User: The target is the NADH-dependent formate dehydrogenase delta subunit FdsD, from unclassified Porticoccaceae.

Target sequence: MPDSKRQRLVSQVNQIALNMSANGSEEMVADQVAQHLDKFWAPPMKDLITEQPGNEDIGLTSIGQMAVGNLLKILEKKQT

Starting antibody Fv, numbered sequentially along each chain: VH: EVTLKESGPALVKPTQTLTLTCTFSGFSKKISGRSVGWIRQPPGKALEWLANITENDSKSYNPSLKNRLTISKDTSKNQVVLTMTNMDPVDTATYYCARLTLFAFRVWGQGTMVTVSS VL: DIQMTQSPSSLSASVGDRVTITCLASEDVRKQVAWYQQKPGKAPKLLIYAAKLPLSGVPSRFSGSGSGTDYTLTISSLQPEDFATYYCQQLRKTPATFGGGTKVEIK

Here is the predicted structure of the unmutated complex.
Amino acid sequence: MPDSKRQRLVSQVNQIALNMSANGSEEMVADQVAQHLDKFWAPPMKDLITEQPGNEDIGLTSIGQMAVGNLLKILEKKQT
Amino acid sequence: EVTLKESGPALVKPTQTLTLTCTFSGFSKKISGRSVGWIRQPPGKALEWLANITENDSKSYNPSLKNRLTISKDTSKNQVVLTMTNMDPVDTATYYCARLTLFAFRVWGQGTMVTVSS
Amino acid sequence: DIQMTQSPSSLSASVGDRVTITCLASEDVRKQVAWYQQKPGKAPKLLIYAAKLPLSGVPSRFSGSGSGTDYTLTISSLQPEDFATYYCQQLRKTPATFGGGTKVEIK
């Protein structure tokens, strides 16, 4: 199921954010997580984590939500 | 850059079924794996969400319009299709399709005005 | 259904004024709120998503804030091009409801 693939990616984002949590503010950590995802995740993974899964809360933490939002901003710039 | 364009009839008679098409174009032209929604706006009134079809083809509909709406993807034509049955003059509105990403309708089509009258 | 009560429904302000638009959700929406700007005859444009994240290219005078049920869009120094109607939307639960809109008129 695409939902189970997405949930694994959500868990990874939350874990990466947790691992970086001592690096600074939530905003700083979210930026670092976004840069990490952009650098190391394959394009289909980045697409999947940034697509809306309909109307359900997907379980991203506050830092995770900011990180995925920042990733979206990075991906948009690359398309210009 | 992905762009979207709505197409369909400008005029529909009451009781008829409206069929609207949203066509993807631009850099990544594939509709597969992408989420799209439909929103309408009666003249001078607020935006009203109609339906979503998600990246994995799950569908959701505004319950106030249930049984009147059907949304689908036609990946061979790179399109999302919305049908709305039993049209009434109160359904006169501009209809938009928009690309849905996490927490927002990020890219909107220009909209298509549909008038329902005799 | 989650209702989004947007206020005010309209306002008039001068260039340079600070403008605040609020949306009250009928239940917690976990910051899953978007703000849109719509000019007459045009499609809406996304300004803010996830309550506070600006879309690329949005002027810095636009900011979003809030949590739980209370959300705010602020324009710190209103410009003539900001004459528009603004909408909030929650995307936590179906139906993905919009607020009623706020028409901002320049005095």

Reply: Every structure and outcome here is a computed prediction, not a laboratory measurement.

User: What does the first step, heavy-chain T101V, do?

Reply: T101, in CDR-H3, rests against target L72. The mutation is predicted to be deleterious. The variant has no reliable pose, but valine is similar in size, so the lost hydroxyl may matter.

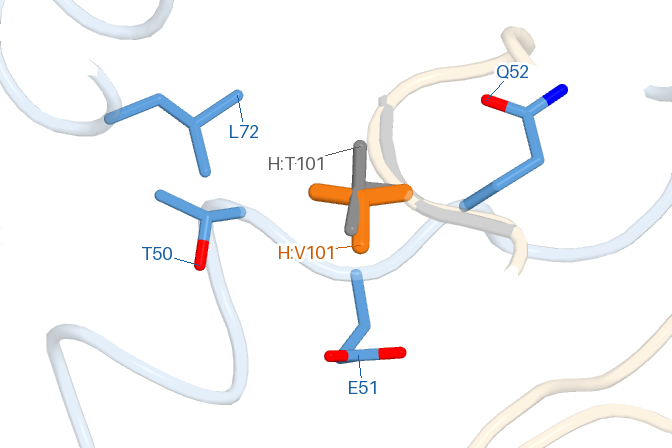
Heavy-chain T101V overlaid on the earlier pose, with the old side chain gray, the new one orange, and target T50, E51, Q52 and L72 blue. In every panel, a dashed line is a polar contact in that particular model; a bond that most other predictions lack is treated as absent in the text.

User: And heavy-chain T101V + light-chain P54S?

Reply: T101 touches target L72, while P54 grazes target K73. The modelled interaction gets weaker. No dependable pose emerges, and P54S evidently fails to rescue the valine.

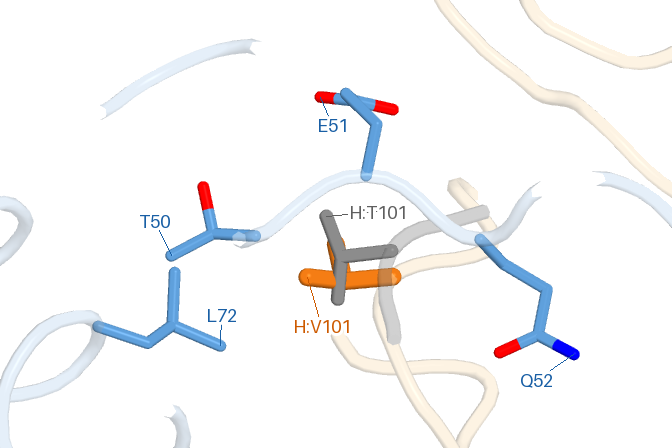
Heavy-chain T101V beside target T50, E51, Q52 and L72.

User: What about light-chain R30S + Q32K?

Reply: In CDR-L1, R30 salt-bridges target D57 and hydrogen-bonds to the target L60 backbone; Q32 brushes target D57 and Q65. The pair is predicted to be neutral, so the start remains the running best. The pose is too uncertain to explain why.

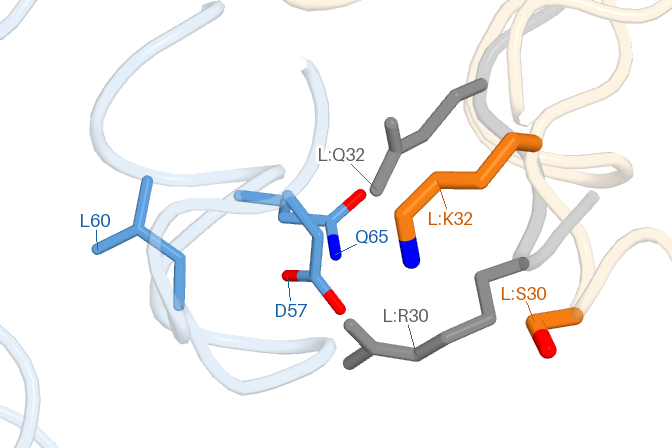
Light-chain R30S + Q32K near target D57, L60 and Q65.

User: How does heavy-chain T54Y + E55R fare?

Reply: In CDR-H2, T54 skims target Q52, P53 and G54. E55 lies against target L48 and E51, close to the like-charged target D3. The modelled interaction gets much stronger, making this the running best.

Y54 packs against target P53 and G54, while R55 keeps the L48 and E51 contacts. The light chain gains contacts with target L72, K73 and E76. Plausibly the ring covers the loop better and arginine suits the acidic surroundings, though neither mutation is tested alone.

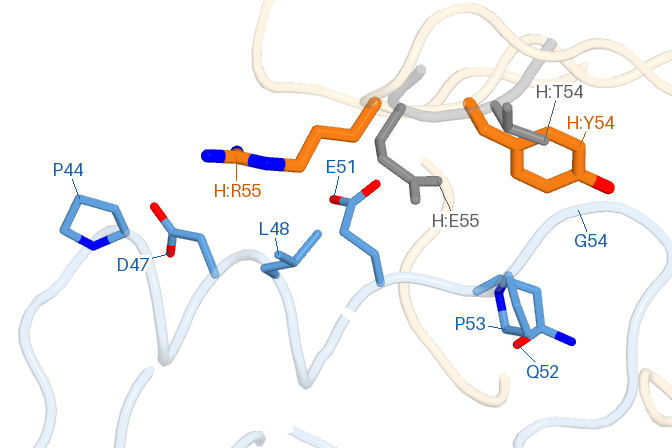
Heavy-chain T54Y + E55R among target L48, E51, Q52, P53 and G54.

User: What happens with light-chain Y49W?

Reply: This framework tyrosine contacts target G69 and L72 and hydrogen-bonds to the backbone of target G69 and K73. Tryptophan is predicted to be strongly deleterious. It keeps the packing but loses both bonds, and light-chain L55 and S56 lose hold of target E76. The tyrosine hydroxyl probably helps position this region on the helix.

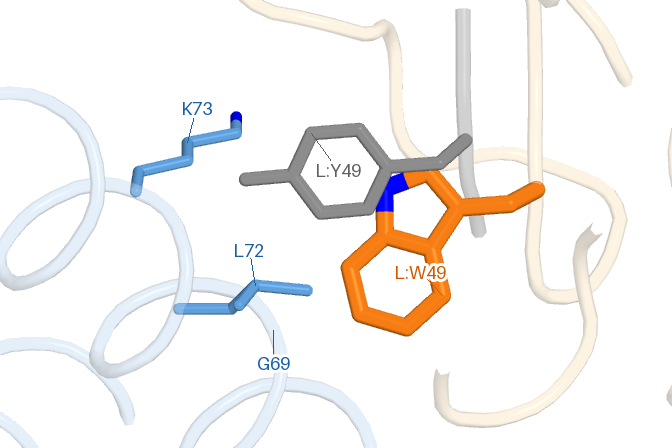
Light-chain Y49W beside target G69, L72 and K73.

User: And light-chain R30S + Q32K on this running best?

Reply: Here R30's backbone hydrogen-bonds to target Q65, and Q32 leans on target I58. The modelled interaction gets much weaker, with no trustworthy pose. A previously neutral pair may become costly once its loop sits differently against the target.

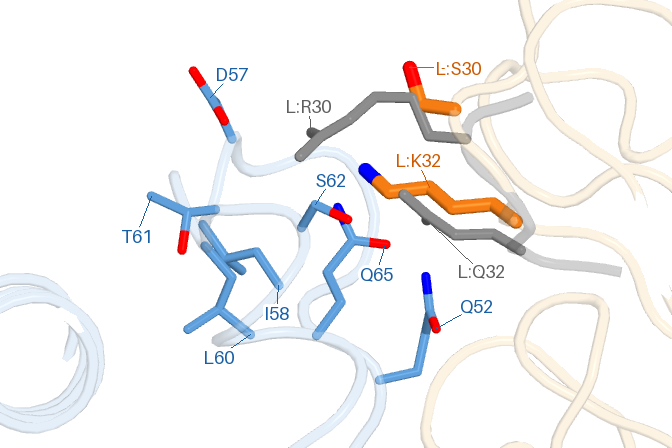
Light-chain R30S + Q32K near target D57, I58, L60 and Q65.

User: What does heavy-chain S35T + S60D do?

Reply: S35 hydrogen-bonds to target E51, and S60 just reaches target N55. This step is predicted to be strongly deleterious. T35 keeps the bond and adds contact with target Q52, while D60 stays peripheral. Heavy-chain L102 and F103 lose their packing against target Q52 and Q65, respectively. The added methyl may crowd the site, or aspartate may suit this acidic region poorly.

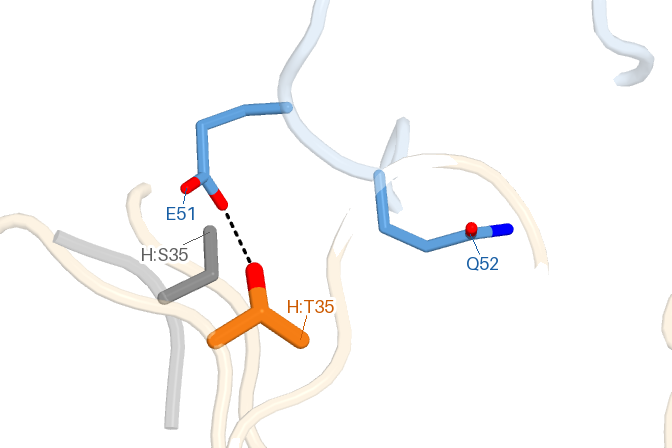
Heavy-chain S35T beside target E51 and Q52.

User: How about heavy-chain S28K?

Reply: S28, in CDR-H1, has no persistent target contact. The modelled interaction weakens. Lysine makes none either, but heavy-chain Y54 loses target P53, and heavy-chain F103 loses its backbone bond to target Q52, suggesting an indirect effect.

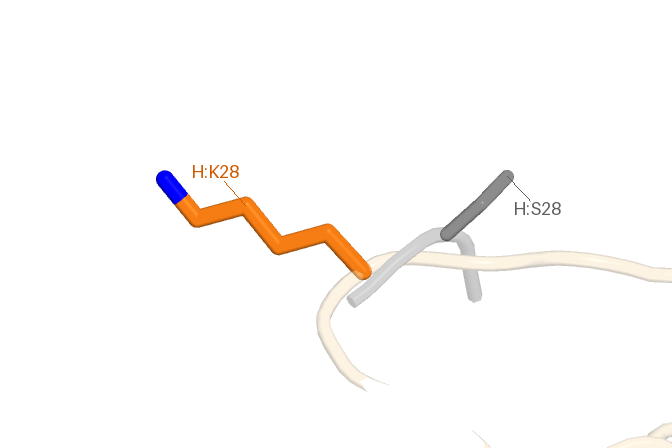
Heavy-chain S28K, with no target residue close enough to draw.

User: And heavy-chain K59T + light-chain Q32L?

Reply: K59 grazes target N55, and Q32 rests on target I58. Together the mutations are predicted to be strongly deleterious. Without a reliable pose, the cause stays unresolved.

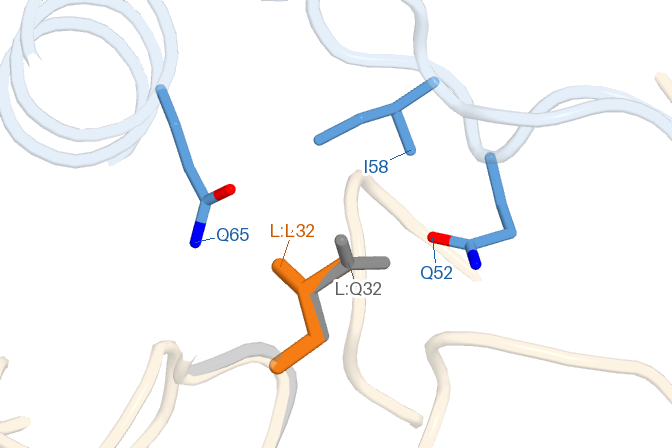
Light-chain Q32L overlaid on the earlier pose, near target Q52, I58 and Q65.

User: What comes of light-chain L91R?

Reply: L91, in CDR-L3, hydrogen-bonds through its backbone to target Q52. The modelled interaction becomes far weaker. The variant cannot be placed confidently; perhaps a long, charged side chain does not fit here.

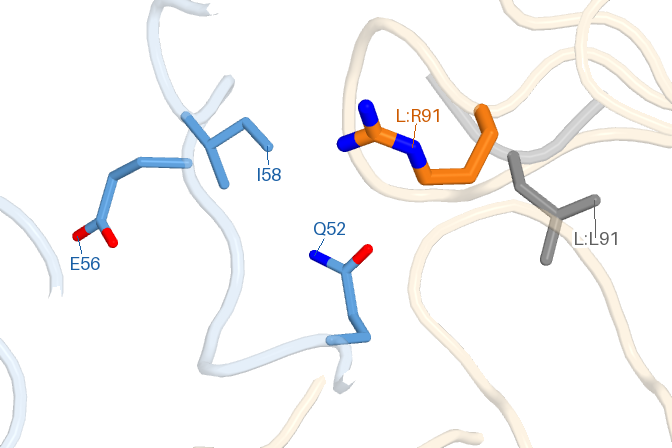
Light-chain L91R near target Q52, E56 and I58.

User: What about light-chain K31N?

Reply: K31, in CDR-L1, only brushes target Q65. The mutation is predicted to be beneficial and joins the running best. N31 touches that glutamine just as lightly, so the contacts do not explain the gain.

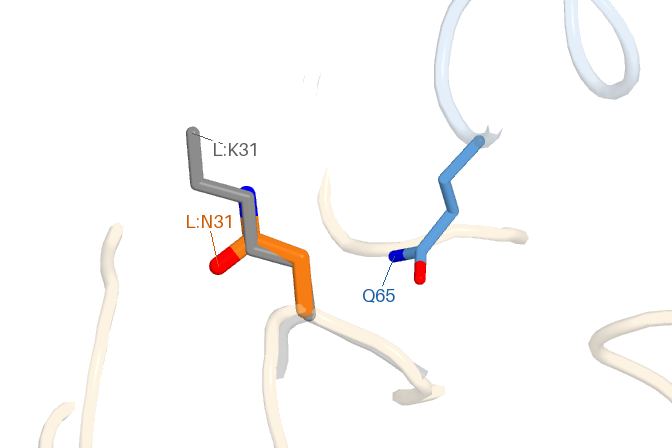
Light-chain K31N beside target Q65.

User: How does heavy-chain L102T + F103L fare?

Reply: In CDR-H3, L102 pairs backbones with target T50 and packs against target T50, E51, Q52 and I58. F103 covers target Q65 and G69, its backbone bonding to target Q52. The modelled interaction gets much weaker.

Both backbone bonds survive. T102 adds hydrogen bonds to the target I49 and T50 backbone but packs only against T50 and V68, while L103 touches target I58 and Q65. Several light-chain contacts also change. The extra bonds apparently cannot replace the larger hydrophobic side chains.

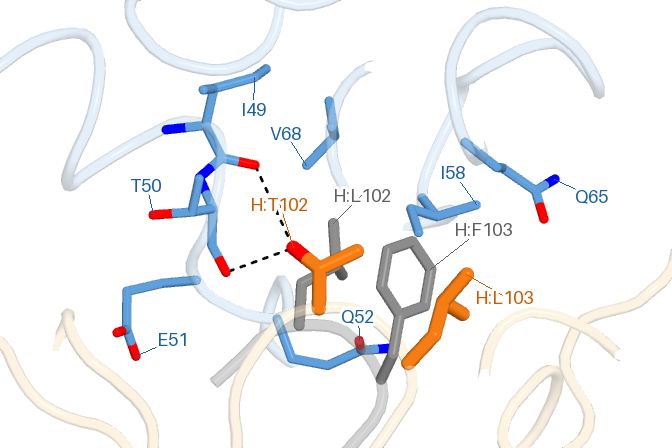
Heavy-chain L102T + F103L among target I49, T50, Q52, I58, Q65 and V68.

User: And heavy-chain R34K + light-chain L55R?

Reply: R34 lightly touches target D47 and E51, while L55, in CDR-L2, lies against target E76. This pair is predicted to be beneficial and is carried into the running best.

Light-chain R55 keeps that packing and adds a salt bridge to target E76, while K34 only skims target E51. Light-chain Q32 gains packing against target I58, though contacts with target P53 and K73 drop away. The new charge pair is a likely contributor, but its effect is not isolated.

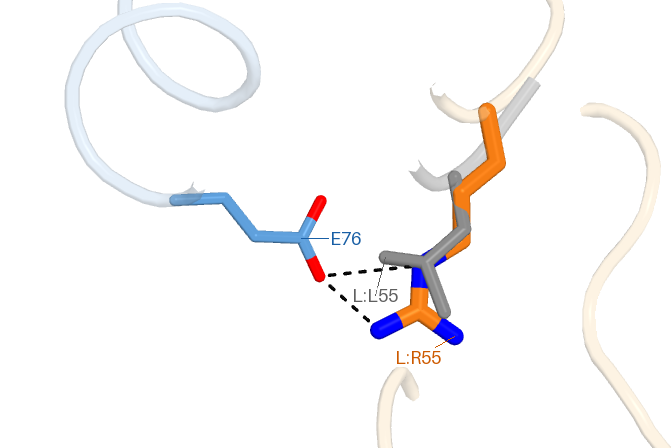
Light-chain L55R beside target E76.

User: What does light-chain L53W + R92H do?

Reply: L53 sits against target G69, and R92 grazes target D57. A much weaker modelled interaction results. W53 contacts target M66 instead, H92 has no lasting contact, and heavy-chain Y54 and F103 lose packing against target Q52 and G69, respectively. The bulky indole may push the antibody out of position, though histidine could contribute.

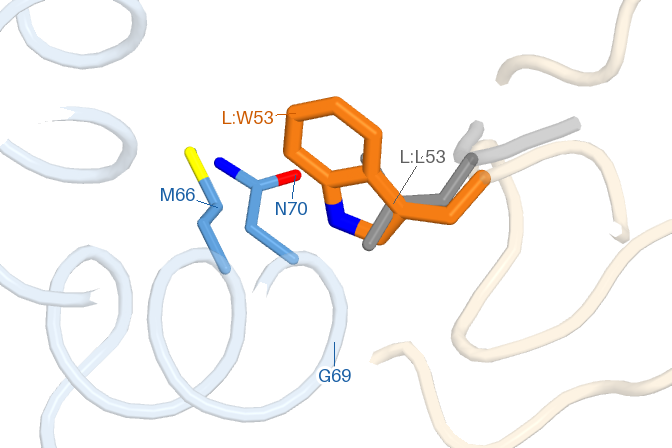
Light-chain L53W near target M66, G69 and N70.

User: How about heavy-chain R106L + light-chain R30S?

Reply: R106 salt-bridges target E76. R30 bonds to the target L60 backbone and, through its own backbone, to target Q65. The step is predicted to be deleterious. L106 merely packs against target E76, and S30 keeps only the bond to target Q65. Losing either arginine's polar contact could account for this.

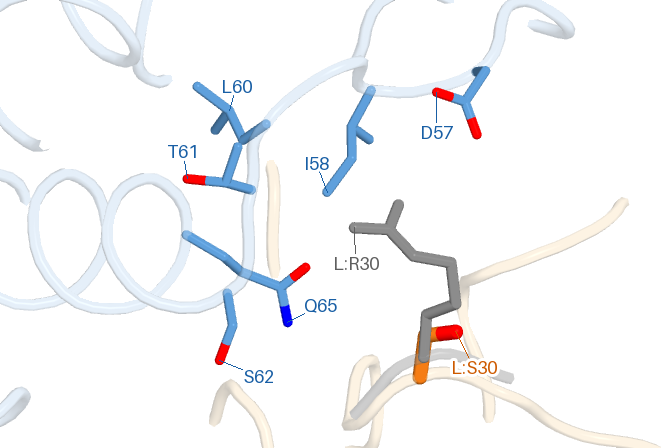
Light-chain R30S near target D57, I58, L60 and Q65.

User: Which design comes out best overall?

Reply: The one carrying heavy-chain R34K + T54Y + E55R and light-chain K31N + L55R. Its modelled interaction is much stronger than the start's, and its interface is confidently predicted.

Its sequence: VH: EVTLKESGPALVKPTQTLTLTCTFSGFSKKISGKSVGWIRQPPGKALEWLANIYRNDSKSYNPSLKNRLTISKDTSKNQVVLTMTNMDPVDTATYYCARLTLFAFRVWGQGTMVTVSS VL: DIQMTQSPSSLSASVGDRVTITCLASEDVRNQVAWYQQKPGKAPKLLIYAAKLPRSGVPSRFSGSGSGTDYTLTISSLQPEDFATYYCQQLRKTPATFGGGTKVEIK

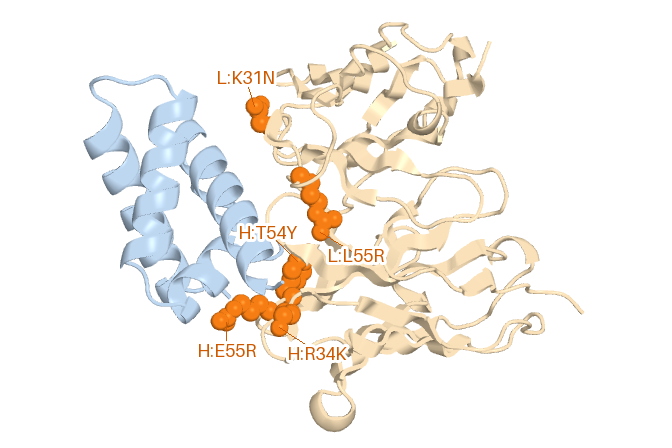
The whole final complex, with the target pale blue, the binder pale orange and side chains that differ from the start as orange spheres.

User: What does this target want from a binder?

Reply: The predictions favor positive charge at two target glutamates: heavy-chain R55 and R99 beside E51, and heavy-chain R106 and light-chain R55 beside E76. They favor large hydrophobic side chains at heavy-chain L102 and F103, spanning the target's T50–I58 stretch and Q65–G69 helix face, with an aromatic heavy-chain Y54 over the target loop.

They also favor keeping the hydroxyls of heavy-chain T101 and light-chain Y49 near target L72, a small heavy-chain S35, the polar light-chain R30, N31 and Q32, and leucines at light-chain 53 and 91.

They disfavor tryptophan at light-chain 49, arginine at light-chain 91 and lysine at heavy-chain 28. Less certainly, because the evidence comes from paired mutations, they disfavor an acid at heavy-chain 55, extra bulk at light-chain 53 and smaller side chains at heavy-chain 102 and 103.